# A helical minibinder against a metal-sulfur cluster biosynthetic enzyme

The starting design is a 94-residue minibinder of three helices. It lies against its target, a metal-sulfur cluster biosynthetic enzyme, mainly through helix 2, with support from helices 1 and 3. All structures and binding outcomes here are computed, and none has been checked by experiment.

Target sequence: MITKEDVLKAIEDVKHPAIDLSLVELGIVKTVEVENNKVKIIFAFPFPNIPIADMLINSIKQPIIGLGAEYEDSIVMMTEEEKQRFLMLEQSAWKGM

Starting design: SEEEEAEIIRRIIAIIATLIKLVIKLLIELIEELEREESEEGREIINWLKKIFAFLIRVHERLYALAYALGDEEKFRRYAREIIRLIIEFIRNQ

On helix 1, binder K21 and I24 rest on target P51, and binder I28 meets target M55. Helix 2 spans the target loops that carry P17 and A18 and run from F47 to I52, and sets its own R58, E61 and R62 near target E90. On helix 3, binder N93 touches target M97.

Each step makes one or two replacements in the reference, meaning the best binder so far.

## The contacts around target P51 and E90

Step 1 is K21V/K51Q. Binder K21 lies against target P51, while binder K51 has no steady partner on the target. The pair makes for a worse predicted binder. The variant cannot be placed with confidence, so its contacts are unknown. Valine may be too short to reach the proline, though either replacement could be responsible.

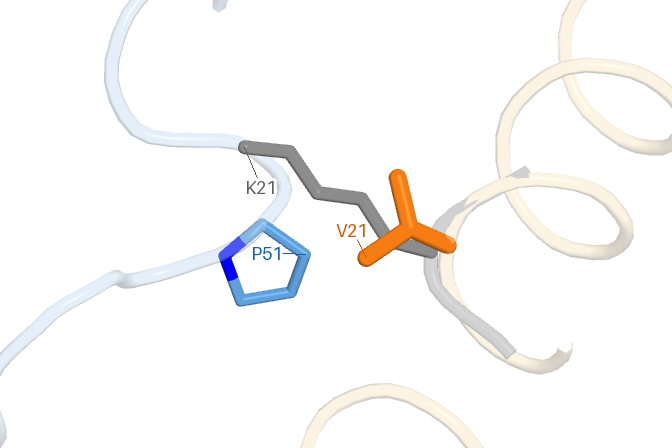
K21V beside target P51, with the old side chain gray, the new one orange and target residues blue. Dashes in these pictures mark polar contacts in a single prediction; the text counts only contacts that most of the models share.

Step 2, I24L/E61M, changes the isoleucine on target P51 and the glutamate that touches target F47 near the like-charged target E90. Predicted binding afterward is weaker, and no reliable pose emerges. Removing the charge at binder position 61 is apparently not enough when methionine takes its place and position 24 also changes shape.

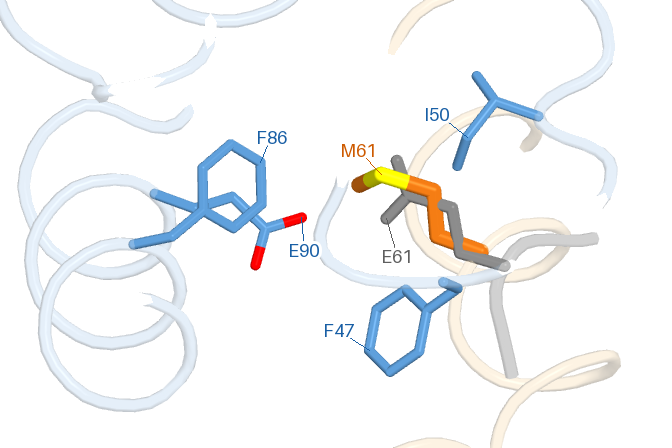
E61M with target F47, I50, F86 and E90.

Step 3, F53D/E61D, shortens that glutamate and replaces the binder ring lying against target P17 and I52. Against the reference, the variant loses on predicted affinity and has no dependable placement. A carboxylate is plausibly a poor partner for those nonpolar residues, and binder D61 retains the negative charge.

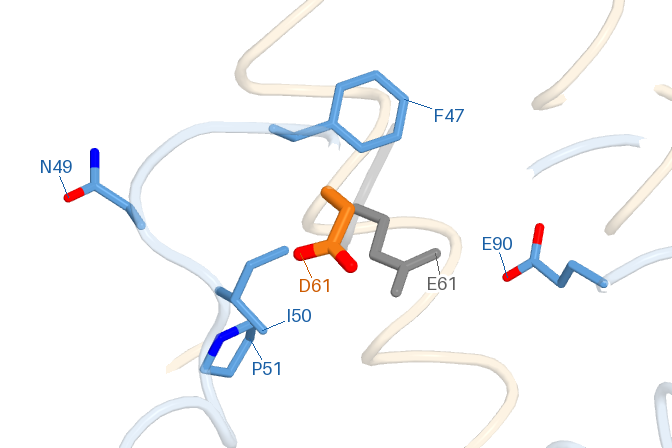
E61D with target F47, N49, I50, P51 and E90.

Step 4, I24A/E61D, trims the binder side chains that touch target P51 and F47, respectively. In the prediction, this mutant looks like a setback. Its pose is uncertain, but shorter side chains could leave gaps at both sites.

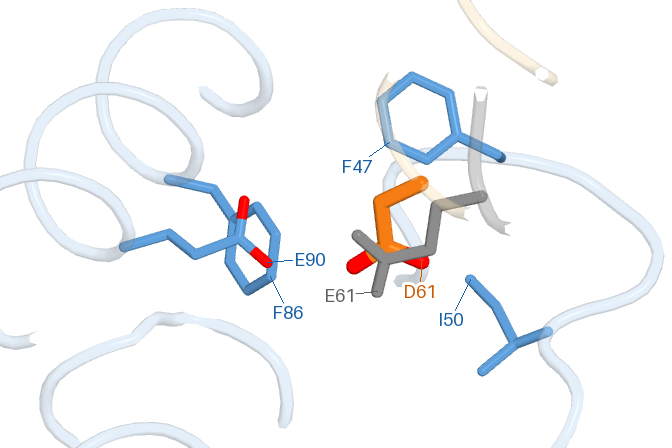
E61D with target F47, I50, F86 and E90.

Step 5 is I24V/R62L. Binder I24 contacts target P51, and binder R62 forms a salt bridge with target E90. Relative to the reference, modelled binding deteriorates, leaving no trustworthy pose. Leucine cannot form that bridge and valine offers less surface than isoleucine, so either loss may matter.

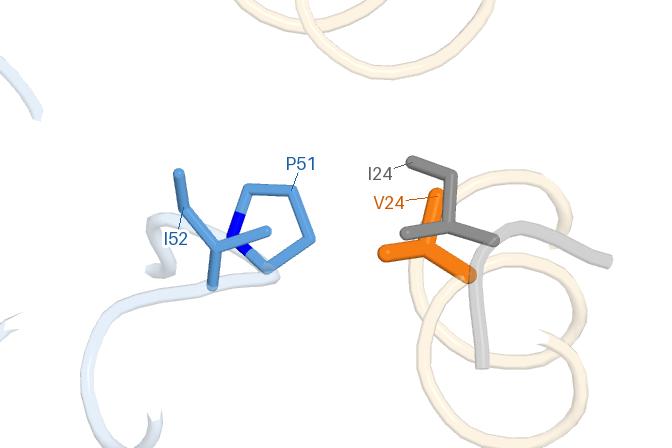
I24V beside target P51 and I52.

Step 6, A54Y/R62Q, replaces the alanine against target A18 and the same bridging arginine. With these replacements, binding is expected to go down. No convincing complex is found. The rigid tyrosine ring may crowd the target loop, or neutral glutamine may be an inadequate substitute for the charge.

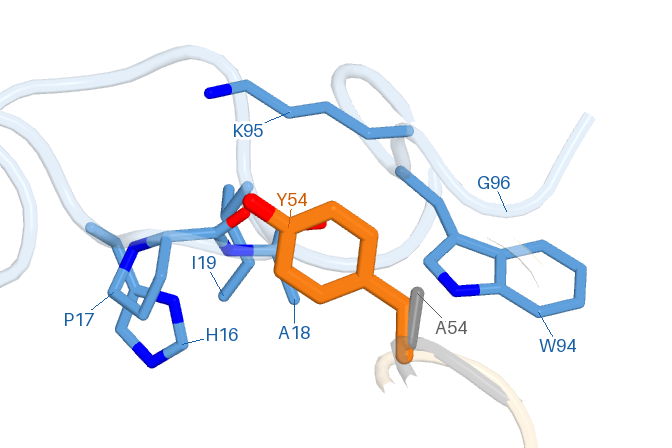
A54Y laid onto the earlier design's pose, near target H16 to I19 and W94 to G96.

Step 7 is R58K/H60F. Binder R58 lies along target E90 and W94 and pairs with the glutamate's charge, while binder H60 touches target P51. The combination makes for a worse binder in the prediction, with no settled pose to explain why. Lysine keeps the charge but lacks arginine's flat end group, and phenylalanine lacks histidine's polar nitrogens.

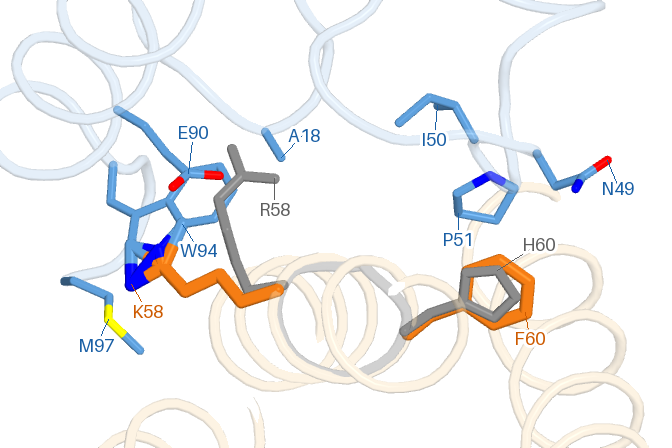
R58K/H60F with target A18, N49, P51, E90 and W94.

## Helix 3 and the flanks of the interface

Step 8, R85K, exchanges a helix 3 residue that has no lasting contact with the target. Predicted binding is about the same. Lysine finds no partner either, which probably explains the tie, and the replacement is not kept.

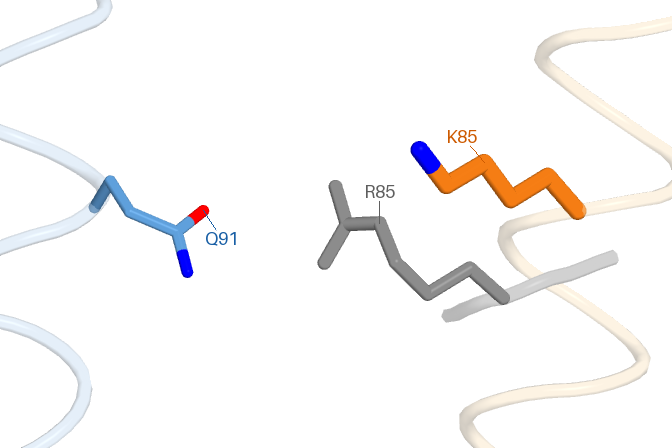
R85K with target Q91.

Step 9, I28L/Y64H, alters the binder residues touching target M55 and N49, respectively. The variant loses to the reference on computed affinity and cannot be positioned reliably. Altered branching at position 28 or a smaller ring at 64 might loosen the fit, but their effects cannot be separated.

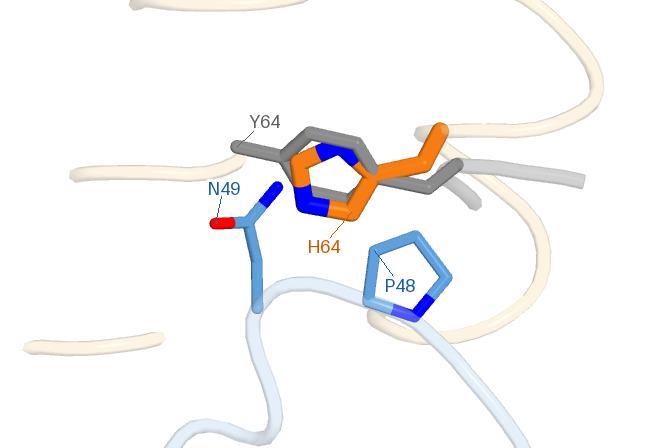
Y64H beside target P48 and N49.

## Helix 2 between target F47 and W94

Step 10, R58L/H60Y, replaces the arginine against target E90 and W94 and the histidine against target P51. On the computed evidence, this mutant looks like a wash. Binder L58 touches both former partners but forms no salt bridge. Binder Y60 keeps target P51, reaches target N49 and hydrogen bonds to its backbone, and binder Y64 picks up target P48. These gains may offset the lost bridge. The starting design remains the reference.

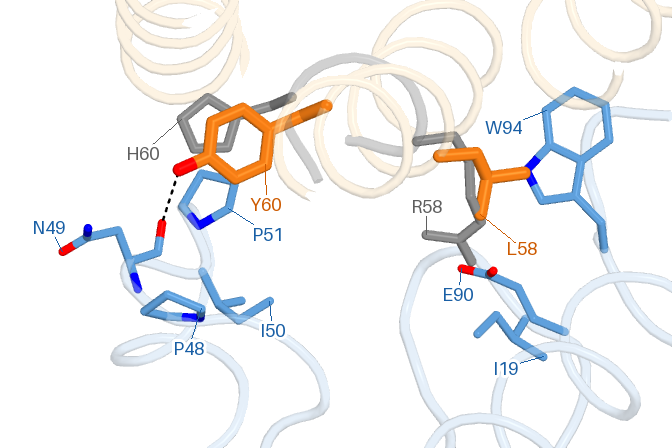
R58L/H60Y with target P48, N49, P51, E90 and W94.

Step 11 is E61I alone, at the glutamate that touches target F47 close to target E90. Relative to the reference, predicted binding improves. Binder I61 nestles against target F47, F86 and E90, and the pose shifts: binder I57 and R58 reach target A18, while binder Y64 trades target N49 for F47. The likely reason is that isoleucine removes charge repulsion and suits the aromatic neighbors. Methionine also removed the charge in step 2, but it has a different shape and came with I24L. E61I is carried forward.

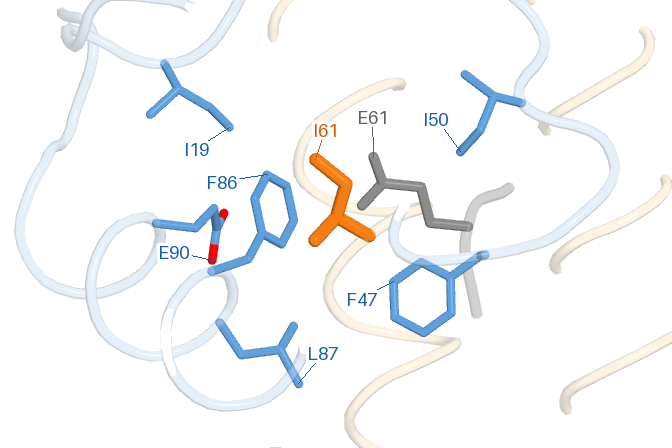
E61I among target I19, F47, I50, F86, L87 and E90.

Step 12 is A54R/Y68E. Binder A54 sits against target A18, and binder Y68 only grazes target F47 and K83. With both replaced, binding is expected to go up. Binder R54 covers target P17 as well as A18, while binder E68 rests on target F47 and forms a salt bridge with target K83, despite the nearby negative charge of target E80. Binder Y64 gains a hydrogen bond to the backbone of target P48, and binder R58 loses its packing against target A18.

Wider loop coverage and the new charge pair could both contribute. Position 54 evidently has room for a large, flexible side chain, so size alone is unlikely to explain step 6. Both replacements join the reference.

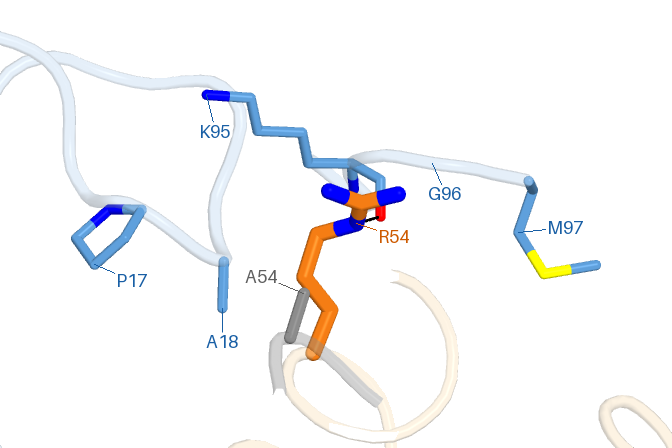
A54R with target P17, A18, K95, G96 and M97.

## The target loop at N49 and P51

Step 13 makes H60F by itself, at the histidine touching target P51. The replacement makes for a worse predicted binder and is dropped. Phenylalanine still touches that proline, so the contacts do not explain the loss. A ring with a polar group may suit this site, which would fit the tie involving tyrosine in step 10.

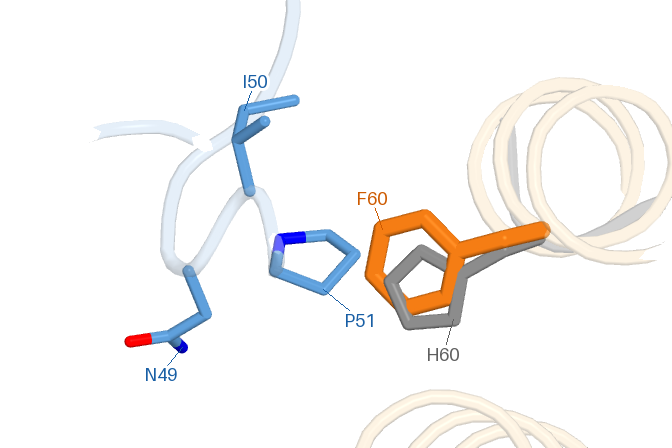
H60F beside target N49, I50 and P51.

Step 14, K21R/V59L, changes the lysine on target P51 and a helix 2 valine with no steady target partner. Predicted binding afterward is far stronger. Binder R21 spans target N49 and P51, while binder L59 still makes no steady contact. Binder R58 regains target A18 and hydrogen bonds to the backbone of target E90. Arginine's reach may secure the loop, and leucine may adjust the binder's own packing, but neither is tested alone. This variant becomes the reference.

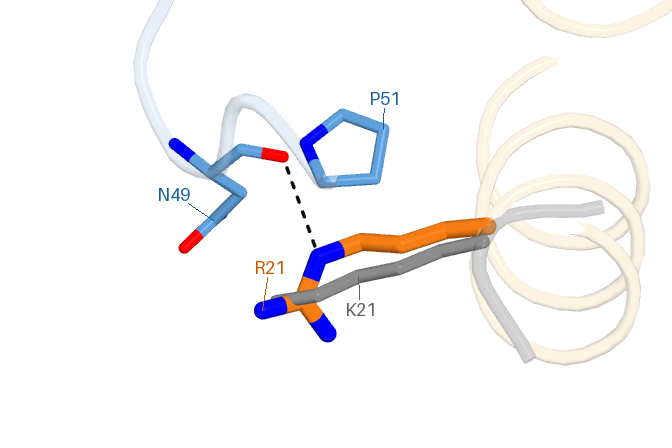
K21R beside target N49 and P51.

## Target Q91, W94 and F47

Step 15, E82D, shortens a helix 3 glutamate that now lies against target Q91 and hydrogen bonds to it. The variant roughly ties with the reference on predicted affinity. Binder D82 keeps the hydrogen bond without the packing, and binder R58 loses a hydrogen bond to the backbone of target A18. These losses seem to cost little, and the reference keeps E82.

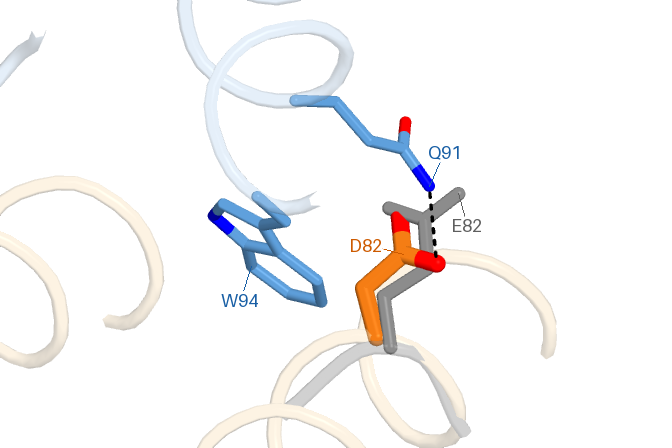
E82D with target Q91 and W94.

Step 16 is Y64N/L86H. Binder Y64 touches target F47 and P48 and hydrogen bonds to the latter's backbone, while binder L86 rests on target W94. As modelled, this mutant looks like an improvement. Binder N64 retains only target F47, but binder H86 keeps target W94 and adds a hydrogen bond to target Q91. Binder F55 also comes into contact with target W94. The gains around the tryptophan may outweigh the loop contacts given up, although the credit cannot be divided. Both replacements are kept.

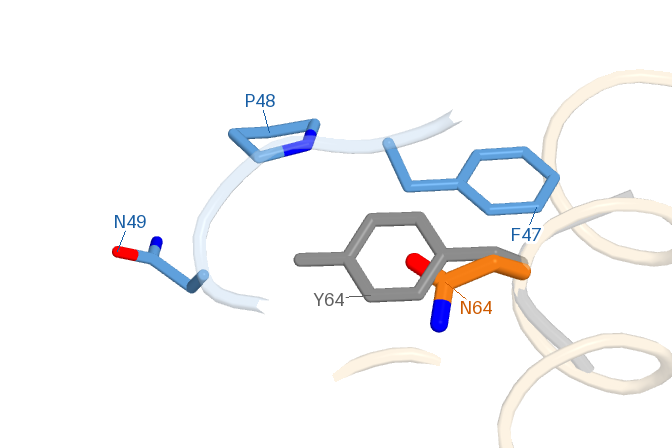
Y64N beside target F47, P48 and N49.

## The assembled interface

The best design carries K21R/A54R/V59L/E61I/Y64N/Y68E/L86H. Its interface is modelled with confidence, and it is predicted to bind far better than the starting design.

Final design: SEEEEAEIIRRIIAIIATLIRLVIKLLIELIEELEREESEEGREIINWLKKIFRFLIRLHIRLNALAEALGDEEKFRRYAREIIRHIIEFIRNQ

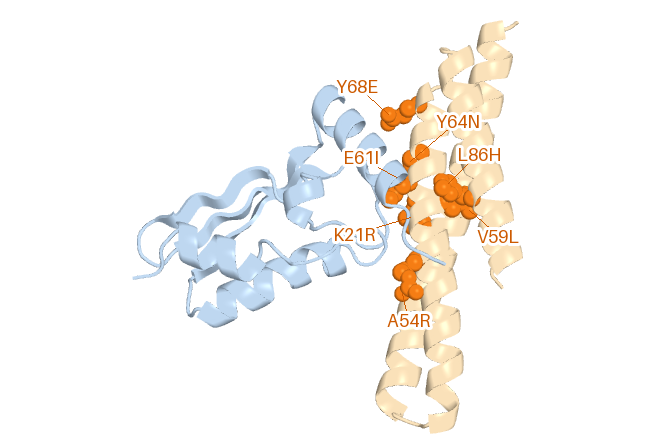
The whole final complex, with the target pale blue, the binder pale orange and side chains that differ from the start as orange spheres.

## What the target wants from a binder

The predictions favor a nonpolar center on helix 2, with binder F53 and I57 against target I52 and binder I61 against target F86. Isoleucine in place of an acid at 61 is the one gain traced to a single replacement. On helix 1, binder I24 and I28 cover target P51 and M55. Every variant that changes them fares worse, though always alongside another replacement.

Around that center, the favored designs use long charged side chains that also offer packing surface. Binder R21 lies on target N49 and P51, binder R54 on target P17 and A18, binder R58 and R62 pair with target E90, and binder E68 pairs with target K83. Polar rings appear to suit binder position 60, beside target P51, and position 86, beside target Q91 and W94. Binder L59 and N64 belong to favorable pairs, but their individual value is unknown.

The predictions argue most directly against glutamate at binder position 61 and phenylalanine at 60. With less certainty, because the evidence comes from pairs, they also disfavor shortening 21 or 24, placing an acid at 53 or tyrosine at 54, and removing the positive charge at 62.